Client: A phenylalanine at the end of a helix stands out in this site on a PqqD family protein from Pseudonocardia. The target sequence is: MLSVQPKIVEGLDLNELDDGMVVFSESTDTVHHLNHTAAVVLQFCDGTHDADAIAGFVAAAFGLADPPVGATKDCLEALNRQGLVS

My starting antibody Fv is: VH: QVQLVQSGAEVKKPGASVKVSCKVSGYTLTDLVIHWVRQAPGKGLEWMGGFLSEADKAIYAQKFQGRVTMTEDTSTDTAYMELSSLRSEDTAVYYCATLGTKSEERKYLGPWGQGTLVTVSS VL: QSVVTQPPSVSAAPGQKVTISCSGSSSNIGSYGVSWYQQLPGTAPKLLIYDNNKRPSGIPDRFSGSKSGTSATLGITGLQTGDEADYYCGTFDSELFSYVFGGGTKLTVL

Here is the predicted structure of the unmutated complex.
Amino acid sequence: MLSVQPKIVEGLDLNELDDGMVVFSESTDTVHHLNHTAAVVLQFCDGTHDADAIAGFVAAAFGLADPPVGATKDCLEALNRQGLVS
Amino acid sequence: QVQLVQSGAEVKKPGASVKVSCKVSGYTLTDLVIHWVRQAPGKGLEWMGGFLSEADKAIYAQKFQGRVTMTEDTSTDTAYMELSSLRSEDTAVYYCATLGTKSEERKYLGPWGQGTLVTVSS
Amino acid sequence: QSVVTQPPSVSAAPGQKVTISCSGSSSNIGSYGVSWYQQLPGTAPKLLIYDNNKRPSGIPDRFSGSKSGTSATLGITGLQTGDEADYYCGTFDSELFSYVFGGGTKLTVL
């Protein structure tokens, strides 16, 4: 179940690659390959920002008139389904 | 009026690193979002990444993830881009640019630095 | 290859009008504001248009921008020889979570 303020799940080993990120979960002994988009969103999942705040950071970063709330929420839901944020 | 002034040209050997500076004047650095864009000779613009001061985090283009580091020094109003493990293909003019800003301050979008030529030759 | 595309070149005579297209998708041009940049020979790029159709202070109104669906257009009227430059579109892409530039269009004023 996705928290209002998503946080990266404990026990993950994150390794950046040229084409994304490899995440190893010690608790499930599984490996996940994240594309660049998922890796970007994941770095904001520290348990202190809701989806709207994360979208706001993206809007500021790229000079967007409106935050990409839908795209951010979709990405957070996908990360949650993979067991990488809660 | 916002101005971005970059450090001078660099000549580097393959395998070295380069750090380019971009000094911001006429507005507060941390209210802008400074991006780095490069242009190889005769080629188009290539986005490298941007630094979001508010979150103290960079967002990098996938191609440069792992080789680039973007930072800011608020005491000197200076942004930095460091590219490591240089190759001849990294020969380009490197620009800093204000491609982002806080949404309510749209009028500060647009300034670019003058560019910094980095030549990588063996 | 960029996820947004531009014709490699366009040309027109002094005094005429030209348009430059920028084609993308729903993840970029279809959803987010498009900017246009002018790069005169030997100089840094300069912002001409932001948020699809807005001009920064100091940009004359003969430069205009518009967007329809997933395509954006820069219009330049009253062409002058000083308008010979490379022109780039740029926007955010939500699938890449990145800024993207078109490949650039060389404008020749004949």
């Amino acid at each position: 179940m996705l928290s209002v303020q998503p946080k990266i799940v404990e026990g993950l080993d994150l390794n950046e690659l040229d084409d994304g990120m490899v995440v190893f979960s010690e608790s499930t002994d599984t490996v996940h390959h994240l594309n660049h988009t998922a890796a970007v969103v994941l770095q904001f999942c520290d348990g202190t920002h809701d989806a709207d705040a994360i979208a706001g950071f993206v809007a500021a970063a790229f000079g967007l008139a409106d935050p990409p709330v839908g795209a951010t929420k979709d990405c957070l839901e996908a990360l949650n389904r993979q067991g990488l944020v809660s | 009026q916002v101005q971005l002034v970059q450090s001078g040209a660099e000549v580097k050997k393959p395998g070295a690193s380069v750090k380019v500076s971009c000094k911001v004047s006429g507005y507060t650095l941390t209210d802008l979002v400074i991006h780095w864009v490069r242009q190889a000779p005769g080629k188009g613009l290539e986005w490298m990444g941007g630094f979001l001061s508010e979150a103290d985090k960079a967002i990098y283009a996938q191609k440069f993830q792992g080789r680039v580091t973007m930072t800011e020094d608020t005491s000197t109003d200076t942004a930095y881009m460091e590219l490591s493990s240089l190759r001849s293909e990294d020969t380009a003019v490197y620009y800093c640019a204000t491609l982002g800003t806080k949404s309510e301050e749209r009028k500060y979008l647009g300034p670019w630095g003058q560019g910094t030529l980095v030549t990588v030759s063996s | 290859q960029s996820v947004v595309t531009q014709p490699p070149s366009v040309s027109a005579a002094p005094g005429q009008k030209v348009t430059i297209s920028c084609s993308g998708s729903s993840s970029n041009i279809g959803s987010y504001g498009v900017s246009w940049y002018q790069q005169l020979p030997g100089t840094a790029p300069k912002l001409l248009i932001y948020d699809n159709n807005k001009r920064p202070s100091g940009i004359p109104d003969r430069f205009s921008g518009s967007k329809s669906g997933t395509s954006a257009t820069l219009g330049i009227t009253g062409l002058q020889t000083g308008d010979e430059a490379d022109y780039y579109c740029g926007t955010f892409d939500s699938e890449l979570f990145s800024y993207v530039f078109g490949g650039g269009t060389k404008l020749t004023v004949l």

How do they meet?

Consultant: That residue, Phe62, lies among VH His35, Trp47 and Ile59 and VL Phe92 and Tyr99. Nearby, the target's Val40, Val41, Phe44, Phe57 and Val58 form a hydrophobic surface. Binder residues carry VH or VL, the rest are the target's, and numbering is sequential along each chain. All structures and binding outcomes here are computational estimates, not measurements.

Client: Does VH Gly100Arg disrupt association with the target?

Consultant: No, predicted association is unaffected. This CDR-H3 glycine only grazes Ala60 through Gly63, and arginine finds no lasting partner. VH Arg106 loses its hydrogen bond to the Gly63 backbone at no apparent cost. The starting design remains the incumbent, our best so far.

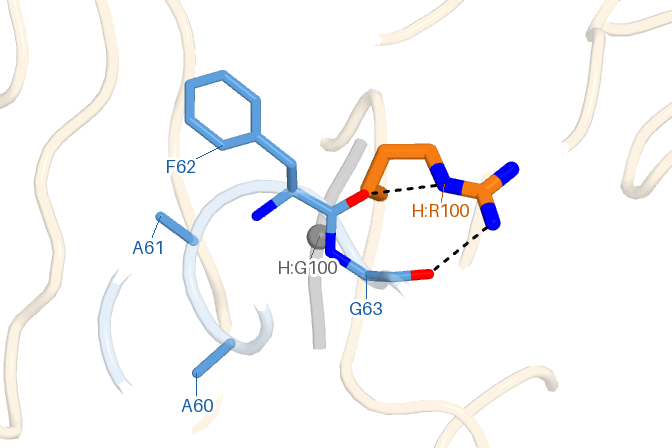
VH Gly100Arg, with the old residue gray, the new orange, and target Ala60, Ala61, Phe62 and Gly63 blue. Dashes in these pictures mark polar contacts in a single prediction; the description keeps to bonds found in a majority of the models.

Client: Any binding benefit from VH Val33Thr?

Consultant: No predicted benefit and no harm, so valine stays. Threonine preserves this CDR-H1 contact with Ala61 and adds a hydrogen bond to the Ala60 backbone, which may only repay the cost of taking its hydroxyl out of water.

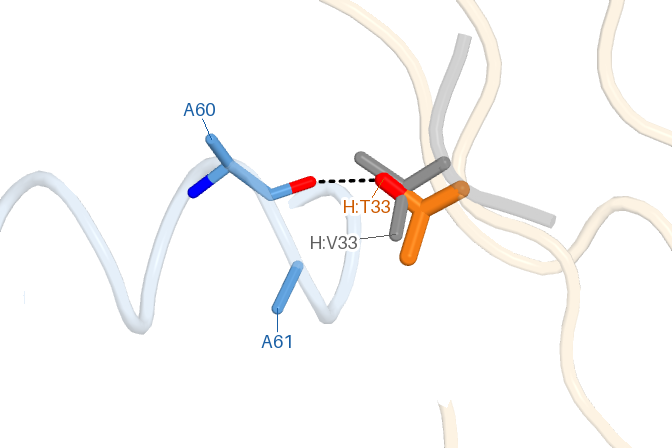
VH Val33Thr beside target Ala60 and Ala61.

Client: Is the VH Ile59Met + VL Phe92Leu + VL Glu95Leu variant a stronger binder than the incumbent?

Consultant: No, it is predicted to be far weaker. In the incumbent, VH Ile59 and VL Phe92 flank Phe62, while the VL Glu95 backbone bonds to Thr37. The variant cannot be placed reliably, so its contacts are unknown.

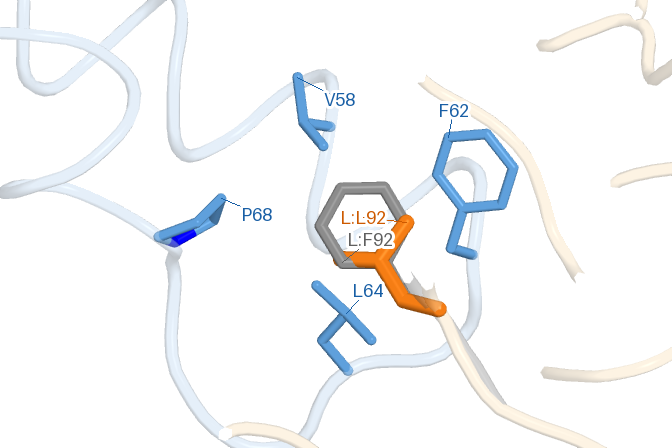
VL Phe92Leu overlaid on the earlier pose, with target Val58, Phe62, Leu64 and Pro68.

Client: Rate VH Leu52Thr + VH Ile59Ser as positive, negative or null for affinity.

Consultant: Strongly negative, by prediction. VH Leu52 normally rests against Phe57, and VH Ile59 against Val40 and Phe62. Small polar replacements probably cover this greasy surface poorly, though no dependable pose emerges to show it.

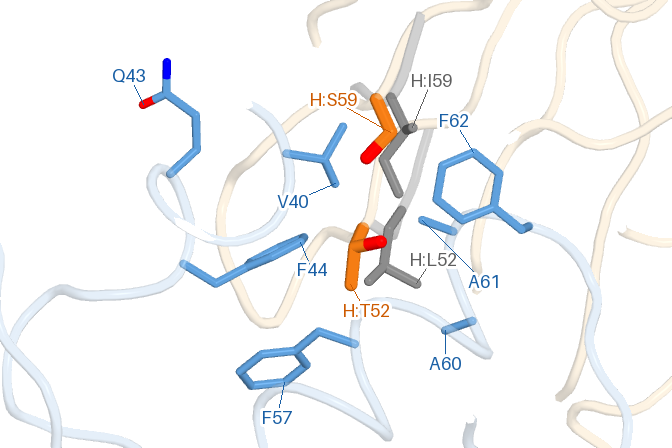
VH Leu52Thr + VH Ile59Ser near target Val40, Phe44, Phe57 and Phe62.

Client: True or false: the VL Tyr32Asn variant binds less tightly than the incumbent.

Consultant: False; computed binding is roughly equal, and tyrosine stays. Its CDR-L1 ring lies against Leu64 and Pro68, whereas asparagine just brushes Leu64, suggesting that this packing contributes little.

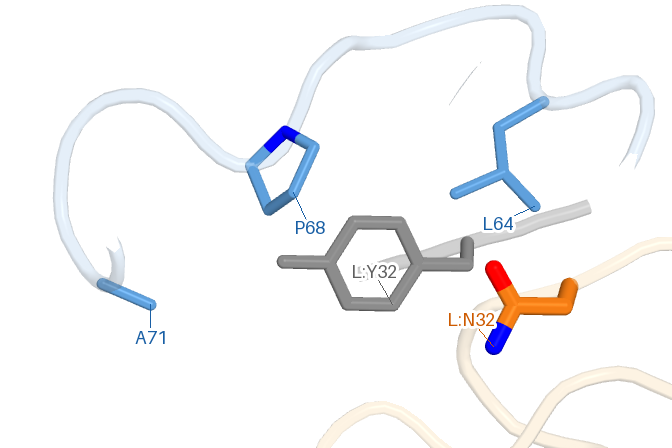
VL Tyr32Asn with target Leu64, Pro68 and Ala71.

Client: Does VH Ser103Asp + VL Phe92Leu + VL Leu96Tyr leave binding better or worse?

Consultant: Far worse in the prediction, with a shifted pose. VL Leu92 keeps Phe62 but loses Val58, Leu64 and Pro68. VL Tyr96 gains packing and a backbone hydrogen bond with His36, and VH 103 makes no steady contact either way. Losing the VL 92 ring is a plausible cause, but is not isolated.

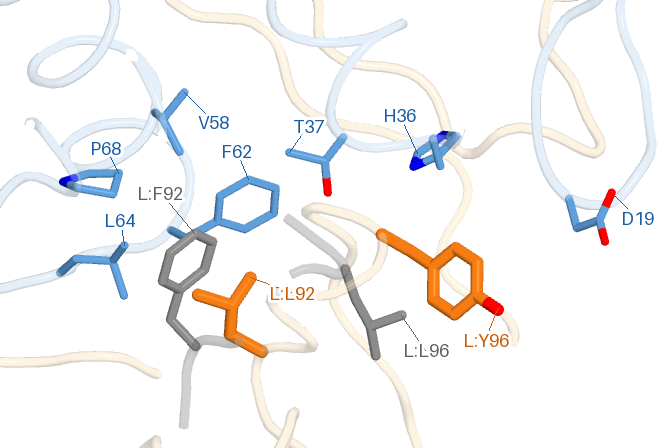
VL Phe92Leu + VL Leu96Tyr with target His36, Val58, Phe62 and Leu64.

Client: Does VH Val33Thr + VL Phe92Tyr + VL Ser98Asp disrupt association?

Consultant: Yes, modelled association weakens. VH Thr33 still meets Ala61, VL Tyr92 keeps the ring's contacts except Pro68, and VL Asp98 gains a hydrogen bond to His36. Partly burying that carboxylate might cost more than the bond returns, though the blame cannot be assigned.

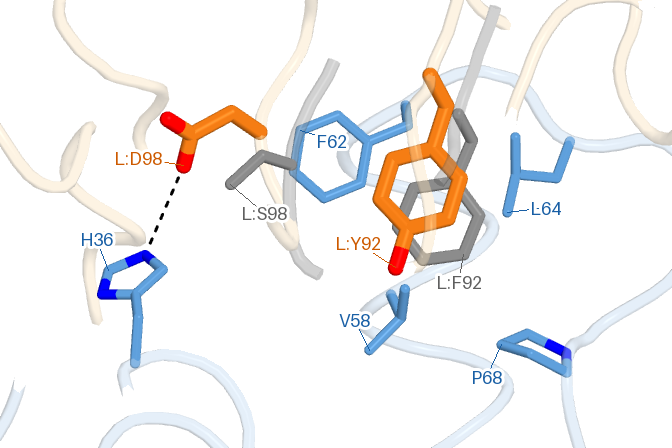
VL Phe92Tyr + VL Ser98Asp with target His36, Phe62 and Pro68.

Client: Any benefit from VH Ile59Val?

Consultant: None; it is a predicted liability. Valine still reaches Val40 and Phe62 and even adds Phe44, so the contacts do not explain the loss. Isoleucine's extra carbon may fill the space more snugly.

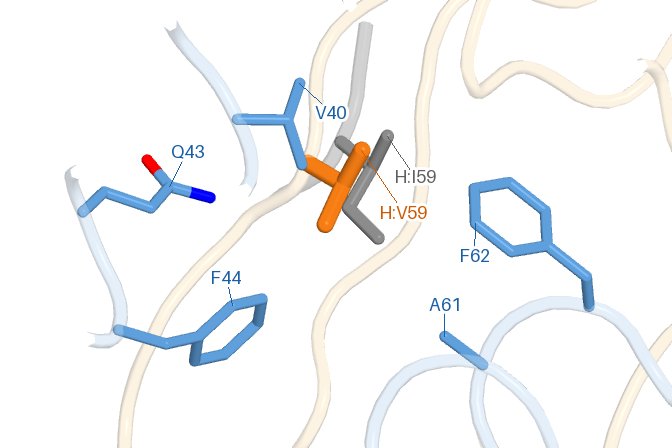
VH Ile59Val among target Val40, Phe44 and Phe62.

Client: Is VH His35Leu + VL Phe92Trp stronger than the incumbent?

Consultant: No, it is computed to be much weaker, with no trustworthy pose. Both original residues touch Phe62, and the histidine hydrogen-bonds to the Ala61 backbone. Leucine's side chain cannot make that bond, and tryptophan may crowd the pocket.

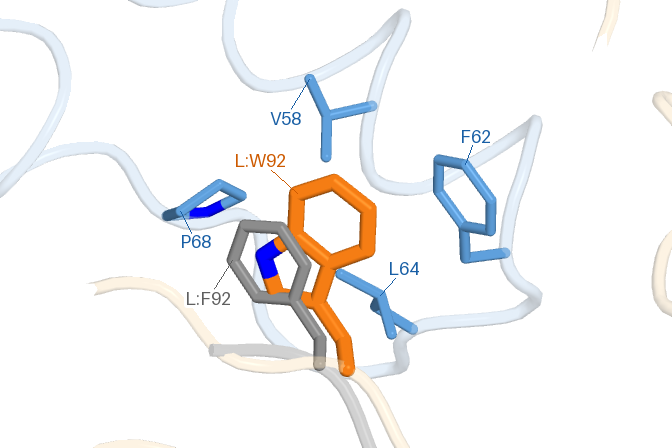
VL Phe92Trp with target Val58, Phe62, Leu64 and Pro68.

Client: How do you rate VH Thr101Leu + VH Arg106Lys for affinity?

Consultant: Positive, by prediction, and both join the incumbent. VH Thr101's backbone bond to Ala60 and VH Arg106's bond to Gly63 disappear. Leucine only skims Gly63 and lysine has no stable contact, leaving this CDR-H3 gain unexplained.

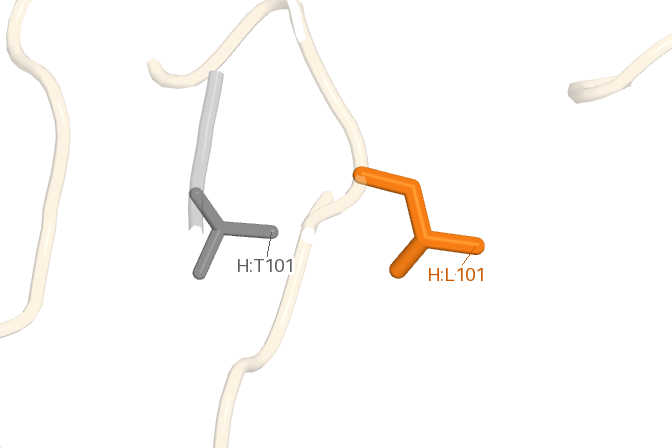
VH Thr101Leu, with the old binder overlaid on the new pose.

Client: True or false: VL Phe97Ser loosens binding.

Consultant: True, it is predicted to bind far less tightly. This CDR-L3 ring spans Thr37, Val40, Val41, Val58, Pro68 and Ala71. Serine reaches only His36 and Thr37, and its hydrogen bonds to Thr37 apparently cannot replace so much nonpolar burial.

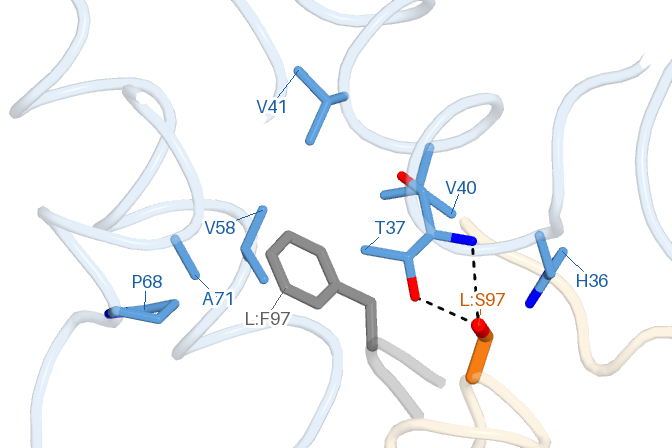
VL Phe97Ser with target Thr37, Val40, Val41 and Val58.

Client: Tell me whether VL Ser98Arg leaves binding better or worse.

Consultant: Much worse, as modelled. Serine lightly touches His36 and Phe62, and arginine only Phe62, while VH Gln62 switches its hydrogen bond from Asp19 to His36. A long, charged side chain may fit poorly here, but the contacts hardly explain so large a loss.

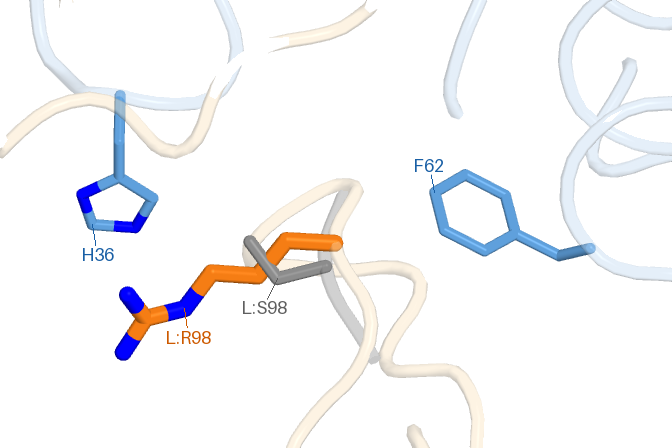
VL Ser98Arg beside target His36 and Phe62.

Client: Does VH Asp56Gly + VL Phe92Tyr + VL Phe97Trp disrupt association?

Consultant: No, predicted association improves, and all three carry forward. VL Trp97 covers Thr37, Val40, Val41, Val58 and Pro68, though not Ala71. VL Tyr92 keeps Phe62 and Leu64 but gives up Val58, and VH 56 has no steady contact before or after. The broad indole may suit the valine patch, but no substitution earns sole credit.

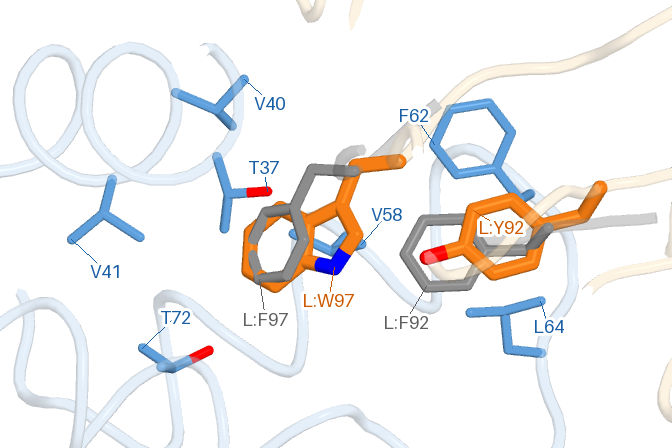
VL Phe92Tyr + VL Phe97Trp with target Val40, Val41, Val58, Phe62 and Leu64.

Client: Any binding benefit from VH Leu52Ile?

Consultant: Yes, a predicted benefit, making this the incumbent. Isoleucine retains Phe57 and Ala61 while releasing Phe44 and Ala60. Nearby, VH Lys57 gains a salt bridge with Asp46 and a hydrogen bond to the Gln43 backbone. Branching closer to the main chain may settle CDR-H2 more favorably.

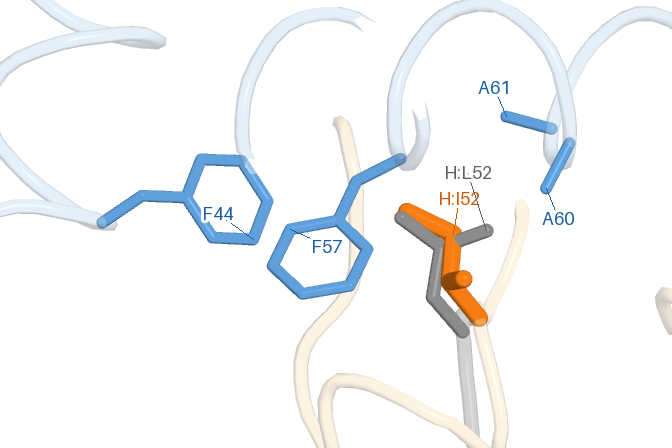
VH Leu52Ile with target Phe44, Phe57, Ala60 and Ala61.

Client: Is the VH Ile52Gly + VL Ser98Asn variant a stronger binder?

Consultant: No, it is expected to be far weaker. Glycine abandons Phe57 and Ala61, VH Glu54 leaves Phe57, and VH Lys57 loses both new bonds. VL Asn98 touches His36 and Phe62 as lightly as serine does, so the glycine is the likelier cause.

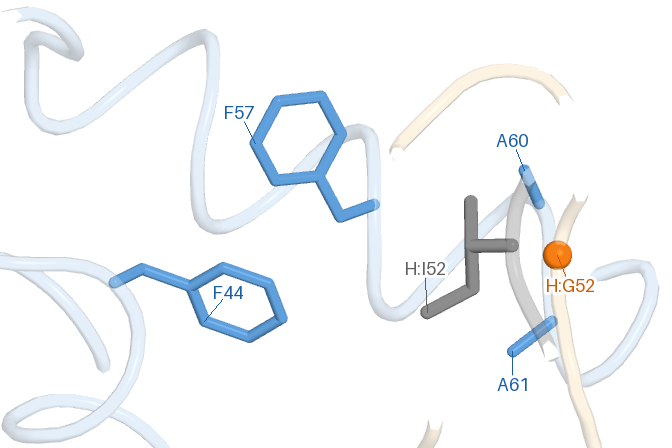
VH Ile52Gly with target Phe44, Phe57, Ala60 and Ala61.

Client: Is VH Ala55Phe positive, negative or null for affinity?

Consultant: Negative, as computed. Alanine nestles against Phe44 and Phe57, whereas phenylalanine trades Phe44 for Ala60. VH Glu54 loses Phe57, and VH Lys57 bonds to His49 instead of Gln43, suggesting that the bulk displaces its neighbors.

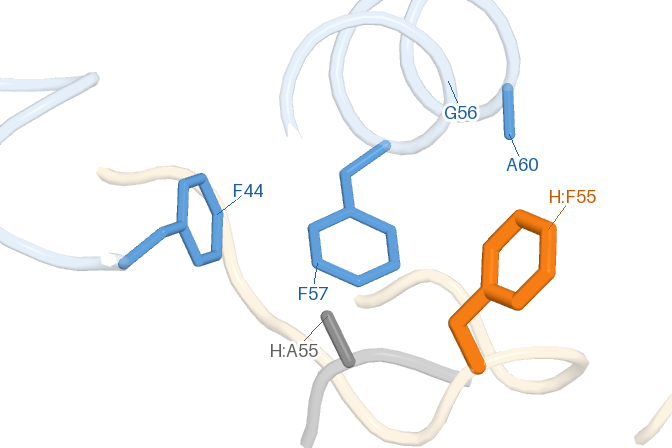
VH Ala55Phe near target Phe44, Gly56, Phe57 and Ala60.

Client: True or false: VL Tyr32Phe binds less tightly than the incumbent.

Consultant: False; predicted binding is about equal, so tyrosine remains. Either ring rests on Leu64, and the hydroxyl seems dispensable.

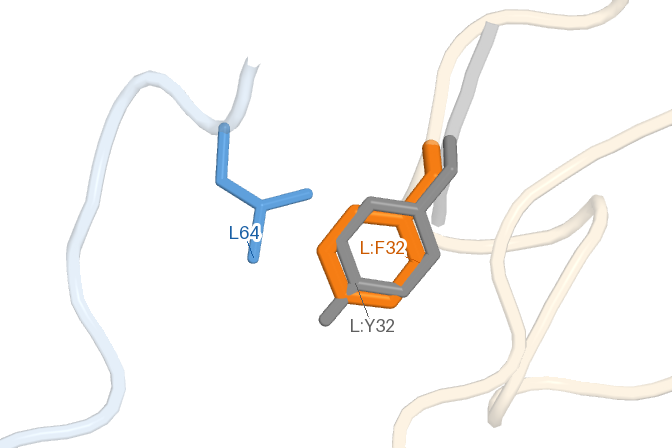
VL Tyr32Phe beside target Leu64.

Client: Is binding better or worse with VL Tyr92Gly + VL Trp97Phe?

Consultant: Far worse, by prediction. VL Gly92 loses Leu64 and scarcely reaches Phe62, and VH Lys57 loses its bonds to Gln43 and Asp46. VL Phe97 still covers the valines, as in earlier incumbents, which points toward the missing VL 92 ring without proving it responsible.

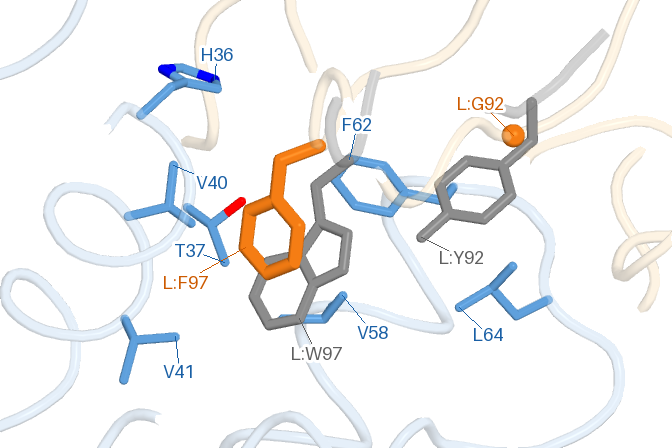
VL Tyr92Gly + VL Trp97Phe with target Val40, Val41, Val58, Phe62 and Leu64.

Client: Which design is best overall?

Consultant: The one carrying VH Leu52Ile + VH Asp56Gly + VH Thr101Leu + VH Arg106Lys + VL Phe92Tyr + VL Phe97Trp. It is predicted to bind far better than the start, with a confidently modelled interface in which VH Leu101 now meets Phe62. Its sequence is: VH: QVQLVQSGAEVKKPGASVKVSCKVSGYTLTDLVIHWVRQAPGKGLEWMGGFISEAGKAIYAQKFQGRVTMTEDTSTDTAYMELSSLRSEDTAVYYCATLGLKSEEKKYLGPWGQGTLVTVSS VL: QSVVTQPPSVSAAPGQKVTISCSGSSSNIGSYGVSWYQQLPGTAPKLLIYDNNKRPSGIPDRFSGSKSGTSATLGITGLQTGDEADYYCGTYDSELWSYVFGGGTKLTVL

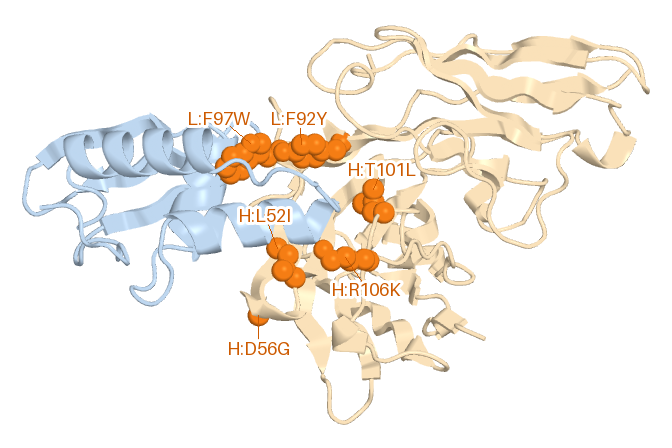
The final complex, with the target pale blue, the binder pale orange, and side chains that differ from the start as orange spheres.

Client: What does this target want from a binder?

Consultant: The predictions favor closely fitted hydrophobic cover. That means a large aromatic at VL 97 over Val40, Val41 and Val58, and tyrosine or phenylalanine at VL 92 against Phe62 and Leu64. Isoleucine suits both VH 52, on Phe57 and Ala61, and VH 59, on Val40 and Phe62. Around this core, the favored design keeps VH His35 bonded to the Ala61 backbone and VH Lys57 paired with Asp46, while VL 32, VH 33 and VH 100 tolerate the single substitutions tried.

The predictions disfavor bulk at VH 55, charge at VL 98, and smaller side chains at VH 52, VH 59, VL 92 or VL 97, although some of that evidence comes from combined substitutions. Above all, they argue against trading core packing for an extra hydrogen bond.